Biochemist: A tyrosine sits on a strand of our target, a phosphoesterase from the Asgard group, near a helix that ends in acidic residues. The target sequence is: MTFKIFIAGDLHIPSRATMLHPKFQAILQDETWDFIVLTGDLTTTKVLKSFQKFLSDSNHLIACRGNMDKLSLPLRPTFNVEGLLFGVFHGTGIYPRGDISQLKAIAREMKVKVLCTGHSHQTFVHKDEEHLILNPGTATGASGGSSWTVDTAVMILSVTSHTKINSYELTLDWYQISPKGKLSCTTKGFQL

The starting nanobody is: DVQLVESGGGLVQPGGSLRLSCAASESIVALSSMAWYRQGPGEQRELVAVIFRSGLIVYADSVKGRFTISRDNAKNMVYLLMSNLRPEDTAVYYCNRRSYGPWGQGTQVTVSS

A model of the two together, with the target as the first chain:
């Protein structure tokens, strides 16, 4: 069985951006998602609720609290996809931003296999024997405060569960928009 | 249970053209984002092209300008027109609903120098 997860973060609407990049909005509207993951810095209830109409189950909107959020959101929510454990953590307090060793410690503490994070406004994908750690960058191109370089991006993760052998095939499609507005996609596969 | 069956592969000389076809067992092409992926020997599967329901199309940089993805909703078909083929395009080509598993058998494209 295959599950589709839309992953985005660091929106900063309305303070730093007015809307999702139109091409990401088109991608978001293209499907009914099994899960939507928001890695924080949204930053309003209106923004949060605007994602609910794209879900097959409104309870599958998983959002963590970012450092700029004033919403009542959990700091480190978890969920599972057919036994594969996911965590969401914005990255507040991690220095330097995106430090893998510290993020792995967070994932271990949360007891999750996959960690979705944000805060740096830069994409990355880290895979080792213990963890898969994903940062989708910023879905609006919002600045990251101390960094002048951001990755305007979203990620789509497809999870295929092989329940008989308790294994998972993951395909990550990450969509990025260049400074000139060009949309590109990179695909990576993982076996967990 | 939807099946996607790839066809149209073969052996072609550099600079040649092929048209790949993907037949769906059900009328899902109009309702889904459809994509072509490829996997070379010893490599991971990579995205070649995607056509979204909205009509948005994205190509991998390596094939942009040479490949064209299209669909025929009435026939429930997806196509990949490949032109100006190069040896590095040699791979098994798969169509998929944007990485929804399971994957089909694919169709082999071989570009011999």
């Amino acid at each position: 069985m295959t599950f589709k997860i839309f992953i985005a973060g660091d929106l900063h609407i309305p303070s730093r951006a007015t809307m999702l990049h139109p091409k990401f909005q088109a991608i978001l509207q293209d499907e009914t998602w099994d899960f939507i993951v928001l890695t924080g810095d949204l930053t309003t209830t209106k923004v949060l609720k605007s994602f609910q109409k794209f879900l097959s189950d409104s309870n599958h909107l998983i959002a963590c609290r970012g450092n700029m959020d004033k919403l009542s959101l959990p700091l480190r929510p978890t969920f599972n996809v057919e036994g594969l454990l996911f965590g969401v953590f914005h990255g507040t307090g991690i220095y330097p931003r995106g430090d893998i060793s510290q993020l792995k410690a967070i994932a271990r503490e949360m007891k999750v296999k996959v960690l979705c994070t944000g805060h740096s406004h830069q994409t990355f994908v880290h895979k080792d024997e213990e963890h898969l750690i994903l940062n989708p960058g910023t879905a609006t191109g919002a600045s990251g405060g101390s960094s002048w370089t951001v990755d305007t991006a979203v990620m789509i993760l497809s999870v295929t569960s092989h329940t008989k052998i308790n294994s998972y095939e993951l395909t990550l499609d990450w969509y990025q928009i260049s400074p000139k507005g060009k949309l590109s996609c990179t695909t990576k596969g993982f076996q967990l | 249970d939807v099946q996607l069956v790839e066809s149209g592969g073969g052996l072609v000389q550099p600079g040649g053209s092929l048209r790949l076809s993907c037949a769906a067992s059900e009328s899902i092409v109009a309702l889904s984002s459809m994509a072509w992926y490829r996997q070379g020997p010893g490599e991971q599967r990579e995205l070649v092209a995607v056509i979204f329901r909205s009509g948005l199309i994205v190509y991998a940089d390596s094939v942009k300008g040479r490949f064209t993805i299209s669909r025929d909703n009435a026939k429930n078909m997806v196509y990949l027109l490949m032109s100006n083929l190069r040896p590095e395009d040699t791979a098994v080509y798969y169509c998929n609903r944007r990485s929804y598993g399971p994957w089909g058998q694919g169709t082999q494209v071989t570009v011999s120098s």

How do they meet?

Structural biologist: Every structure and outcome here is a model's prediction, and none is a measurement. That tyrosine is Tyr175. The binder's Phe52, in CDR2, lies against it and the target's helical Ile27 and Asp30, while CDR3 reaches the target's Thr2, Lys4 and Glu31. Numbering is sequential along each chain, with no antibody scheme.

Biochemist: With that as the template, what do R53H, V58W and R98V do?

Structural biologist: They are predicted to be severely damaging. In the template, Arg53 hydrogen-bonds to the target's Asp30, Arg98 pairs with its Glu31, and Val58 rests against its Tyr175. Lost charge or added bulk could be responsible, but the variant has no reliable placement to inspect.

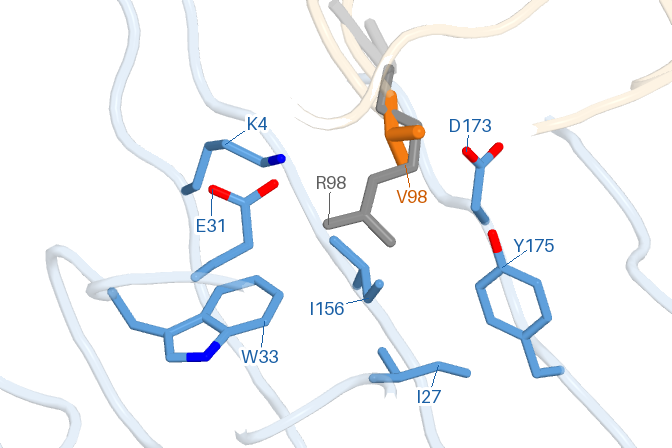
R98V near the target's Lys4, Glu31 and Tyr175, with the old side chain gray, the new one orange and target residues blue. Here and below, any dashes link polar atoms that lie close in one sampled model; a bond that most other predictions lack is treated as absent in the text.

Biochemist: What about F52Y with Y100T?

Structural biologist: Binding is far less likely, by the model, which settles on no clear complex. Position 52 gains a hydroxyl where phenylalanine met the target's Ile27 and Tyr175, and position 100 loses the ring that covered its Thr2 and Lys4. Either might hurt.

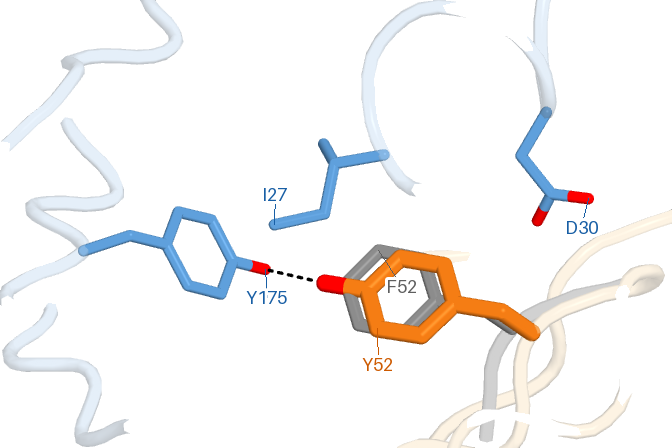
F52Y beside the target's Ile27, Asp30 and Tyr175.

Biochemist: And V58A with Y100R?

Structural biologist: This pair is predicted to be strongly advantageous and becomes the template. Ala58 keeps the target's Tyr175 and Leu183 as neighbours and trades Ser184 for Cys185, whose backbone now hydrogen-bonds to that of the binder's Tyr59. Perhaps a smaller side chain lets the backbones approach. Arg100 gains a salt bridge to the target's Glu31, though framework Arg45 loses one to its Glu169. I cannot credit either mutation alone.

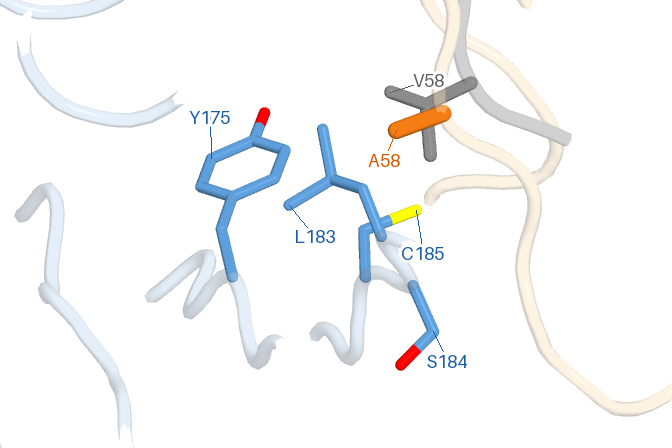
V58A among the target's Tyr175, Leu183, Ser184 and Cys185.

Biochemist: How do S33M, S54N and S99I fare?

Structural biologist: The variant is less likely to bind, by the model. Methionine cannot replace the hydrogen bond from CDR1's Ser33 to the target's Asp30. Asn54 and Ile99 only graze the target, as the serines did, so their size seems to buy nothing.

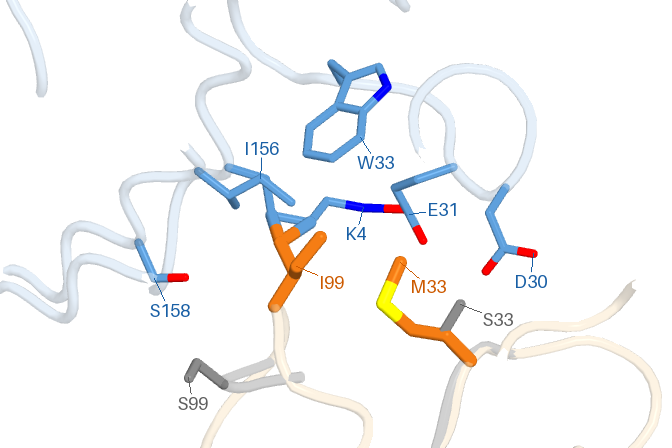
S99I and S33M near the target's Lys4, Asp30 and Ser158, with the old binder laid onto the new pose.

Biochemist: What happens with F52H and Y59L?

Structural biologist: They are predicted to be very damaging, leaving no trustworthy pose. Histidine is more polar than phenylalanine and may suit the target's Ile27 and Tyr175 poorly. The binder's Tyr59 bonded through its backbone, so that contact says little about leucine's effect.

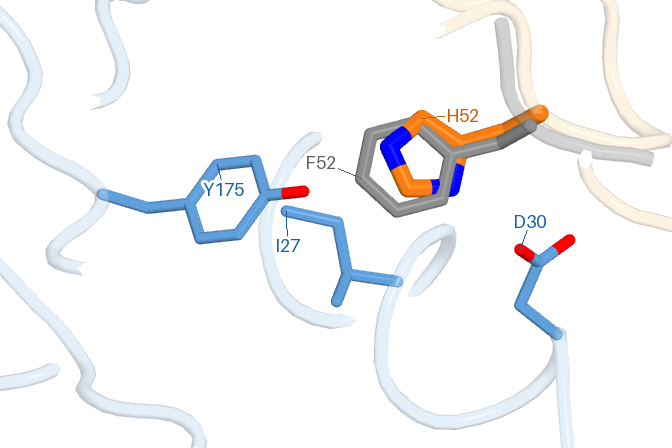
F52H beside the target's Ile27, Asp30 and Tyr175.

Biochemist: And A58V, S99G and R100E?

Structural biologist: By the model, binding is less likely. Glu100 pairs with the target's Lys4 instead of Glu31, and Gly99 stays peripheral. With valine back, several starting contacts return, but the binder loses Tyr59's backbone bond and Arg53's salt bridge to the target's Asp30. That fits a preference for alanine at 58 without proving it.

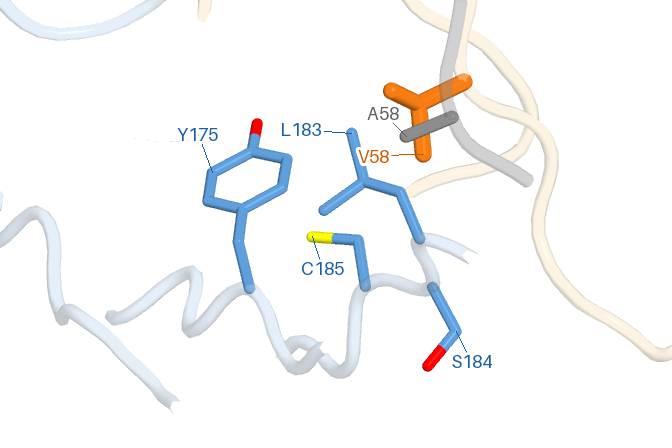
A58V among the target's Tyr175, Leu183, Ser184 and Cys185.

Biochemist: What of S33A with S99G?

Structural biologist: They are predicted to be tolerated, and the template stays. Ala33 gives up the hydrogen bond to the target's Asp30, and Gly99 just brushes its Thr2. Neither serine hydroxyl appears essential.

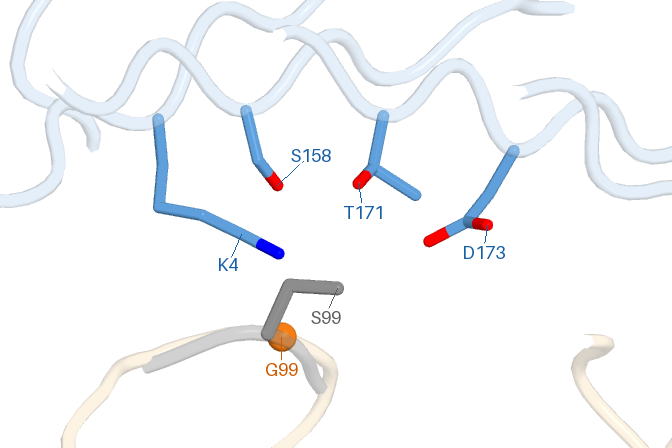
S99G near the target's Lys4, Ser158, Thr171 and Asp173.

Biochemist: How about S33N and Y59M?

Structural biologist: That combination is predicted to be damaging. Met59 keeps the backbone bond, and Asn33 hydrogen-bonds to the target's Asp30 backbone and Glu31. The binder's Ser54 also gains bonds to Asp30, but its Arg53 loses some, so the new polar contacts may be displacing better ones.

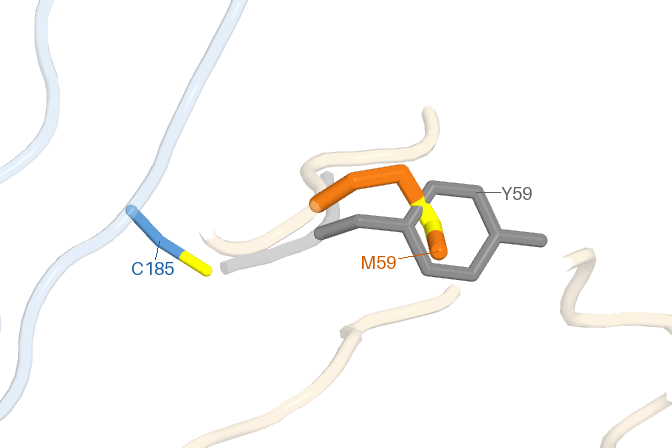
Y59M next to the target's Cys185.

Biochemist: And L56S with Y59L?

Structural biologist: The model makes this variant much less likely to bind and cannot place it convincingly. Leu56 in CDR2 lay against the target's Lys23, Ile27 and Leu183, a greasy surface that small, polar serine would probably cover badly. Losing the ring at 59 may also contribute.

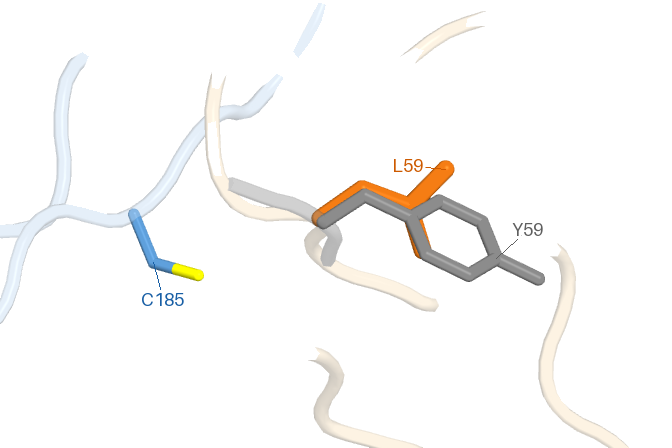
Y59L next to the target's Cys185.

Biochemist: What do R53Q and R98Y give?

Structural biologist: A variant less likely to bind, by the model. Tyr98 meets the target's Ile156 and hydrogen-bonds to its Asp173 and Tyr175. However, both arginines' salt bridges to the acidic helix end disappear, and Gln53 keeps only a backbone bond to the target's Asp30. The new contacts apparently fail to compensate.

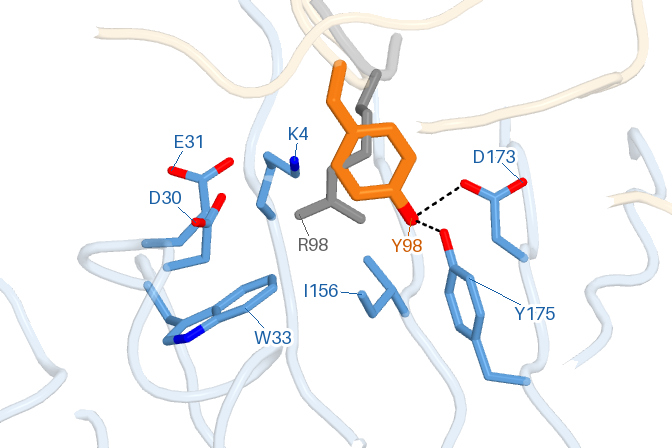
R98Y among the target's Asp30, Glu31, Ile156, Asp173 and Tyr175.

Biochemist: What about L56W, R98V and R100Q?

Structural biologist: Together they are predicted to be highly damaging, with no dependable complex. Both CDR3 arginines that paired with the target's Glu31 are gone, and tryptophan may be too large for leucine's place by its Lys23 and Ile27.

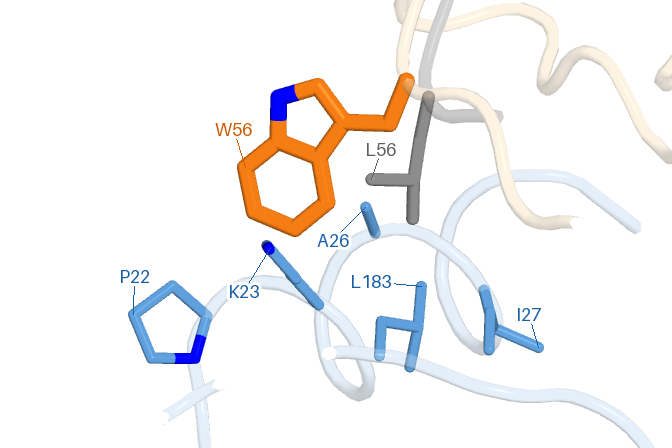
L56W near the target's Lys23, Ala26, Ile27 and Leu183.

Biochemist: And F52K with R98Y?

Structural biologist: Binding becomes far less likely, by the model, and the pose is uncertain. Tyr98 allowed a defined complex earlier, so I suspect Lys52, which swaps a ring for a charge beside the target's Ile27 and Tyr175.

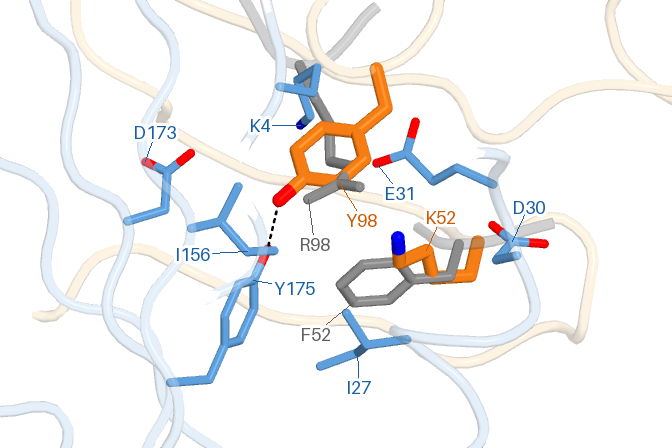
R98Y and F52K near the target's Lys4, Ile27, Asp30 and Tyr175.

Biochemist: How do R98Q and S99G compare?

Structural biologist: They are predicted to be neutral and are not kept. Gln98 retains the backbone bond to the target's Lys4 and adds a hydrogen bond to its Tyr175. Losing arginine's salt bridges may be offset by removing a positive charge near that lysine. Gly99 makes little contact.

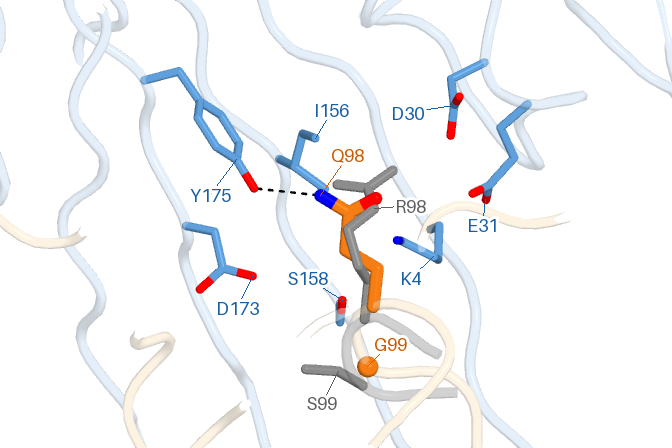
R98Q and S99G near the target's Lys4, Glu31 and Tyr175.

Biochemist: What about F52V and R100E?

Structural biologist: These are predicted to be severely damaging. Val52 still touches the target's Asp30 but no longer covers its Ile27 or Tyr175. Glu100 pairs with the target's Lys4, while the binder's Arg98 loses its backbone bond there. Both loops may suffer.

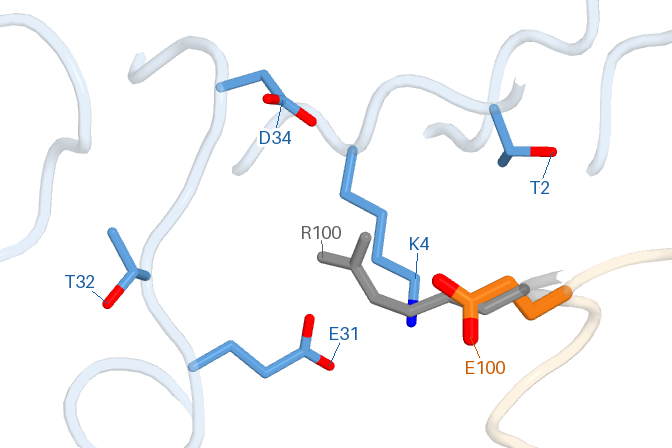
R100E near the target's Thr2, Lys4 and Glu31.

Biochemist: And R98L, S99G and G101D?

Structural biologist: The variant is about as likely to bind as the template, by the model, so nothing carries forward. Leu98 keeps the backbone bond to the target's Lys4 without any salt bridge, again suggesting that charge at 98 is dispensable. Gly99 and Asp101 only skim the surface.

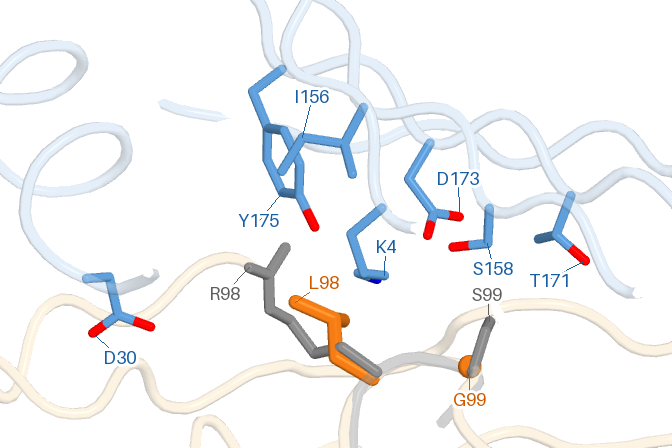
R98L and S99G near the target's Lys4, Ile156 and Tyr175.

Biochemist: What of R98Q, S99G and G101A?

Structural biologist: They are predicted to be advantageous, giving a new template. The first two were neutral together, which points to G101A. Glycine had no steady contact, whereas Ala101 rests on the target's Thr160 and bonds through its backbone to the target's Thr2. Its methyl may steady the loop. Framework Tyr37 and Arg45 also regain their bonds to the target's Asp173 and Glu169.

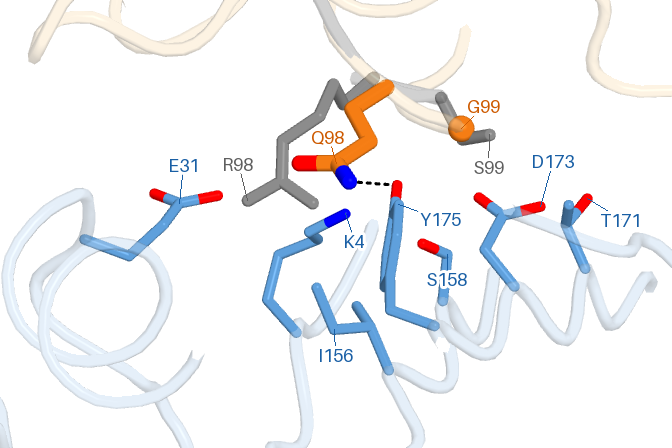
R98Q and S99G near the target's Lys4, Ser158 and Tyr175.

Biochemist: How about S33A with R100Y?

Structural biologist: Binding is more likely, by the model, and both join the template. Tyr100 replaces the salt bridge to the target's Glu31 with a hydrogen bond and packing, while still covering its Thr2 and Lys4. Ser33 had come to merely graze the target's Asp30, and Ala33 now bonds to it through the backbone. Either could supply the gain.

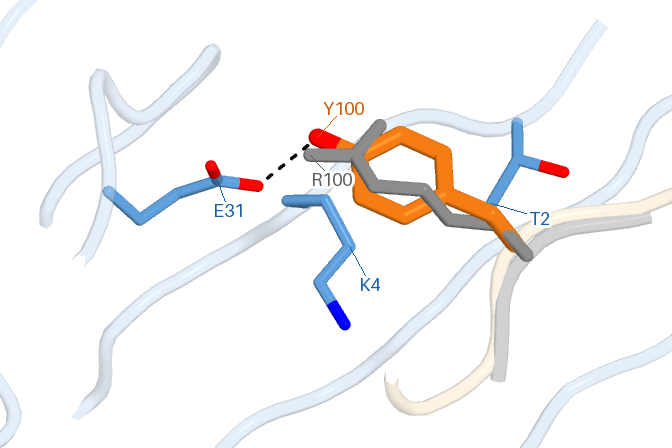
R100Y beside the target's Thr2, Lys4 and Glu31.

Biochemist: And G99P with Y100A?

Structural biologist: They are predicted to be very damaging. Pro99 presses against the target's Lys4, Glu31 and Ile156, among others, while Ala100 shifts to its Ser158 and Thr171. The tyrosine's contacts vanish, and the binder's Arg97 approaches the positive Lys4. Rigid proline and the missing ring may reshape CDR3 unfavorably.

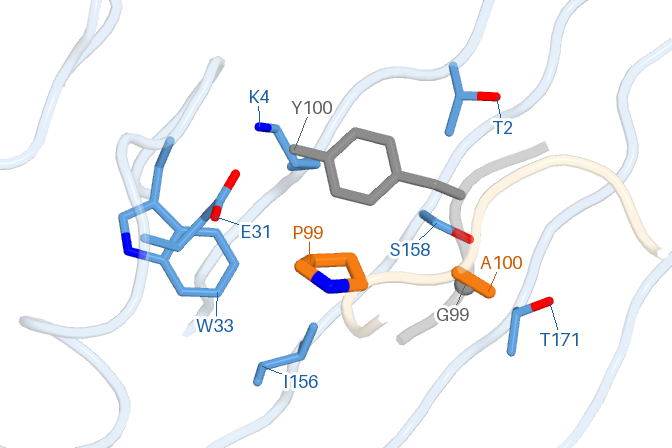
G99P and Y100A near the target's Lys4, Glu31, Ser158 and Thr171.

Biochemist: Which design comes out best overall?

Structural biologist: The one carrying S33A, V58A, R98Q, S99G and G101A, with Tyr100 restored. By the model, it is far more likely to bind than the start, and its interface is confidently predicted. Its sequence is: DVQLVESGGGLVQPGGSLRLSCAASESIVALSAMAWYRQGPGEQRELVAVIFRSGLIAYADSVKGRFTISRDNAKNMVYLLMSNLRPEDTAVYYCNRQGYAPWGQGTQVTVSS

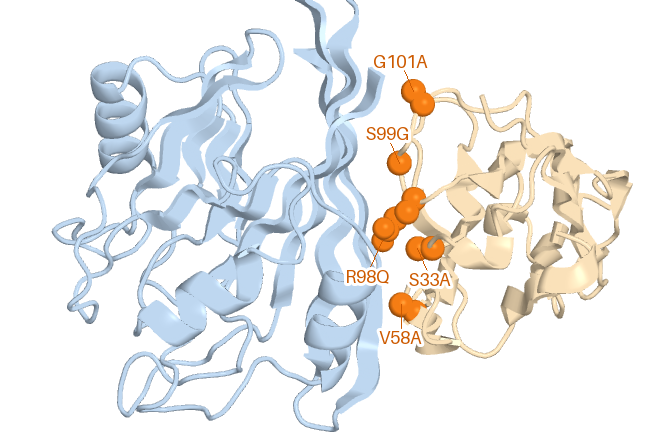
The final complex, with the target pale blue, the binder pale orange and side chains that differ from the start as orange spheres.

Biochemist: So what does this target want from a binder?

Structural biologist: The predictions favor a hydrophobic CDR2 over the target's Ile27, Tyr175 and Leu183: phenylalanine at 52, leucine at 56 and a small alanine at 58, with Tyr59's backbone meeting the target's Cys185. They favor arginine at 53 for the target's Asp30, and a small residue at 33.

In CDR3, they favor backbone bonds from 98 and 101 to the target's Lys4 and Thr2. Neutral glutamine suffices at 98 and glycine at 99, with tyrosine at 100 and alanine at 101. Framework Tyr37 and Arg45 add polar contacts.

They argue against replacing Phe52, Arg53, Leu56 or Tyr59, enlarging 33 or 58, or pairing proline at 99 with alanine at 100, although each warning comes from mutations made in combination.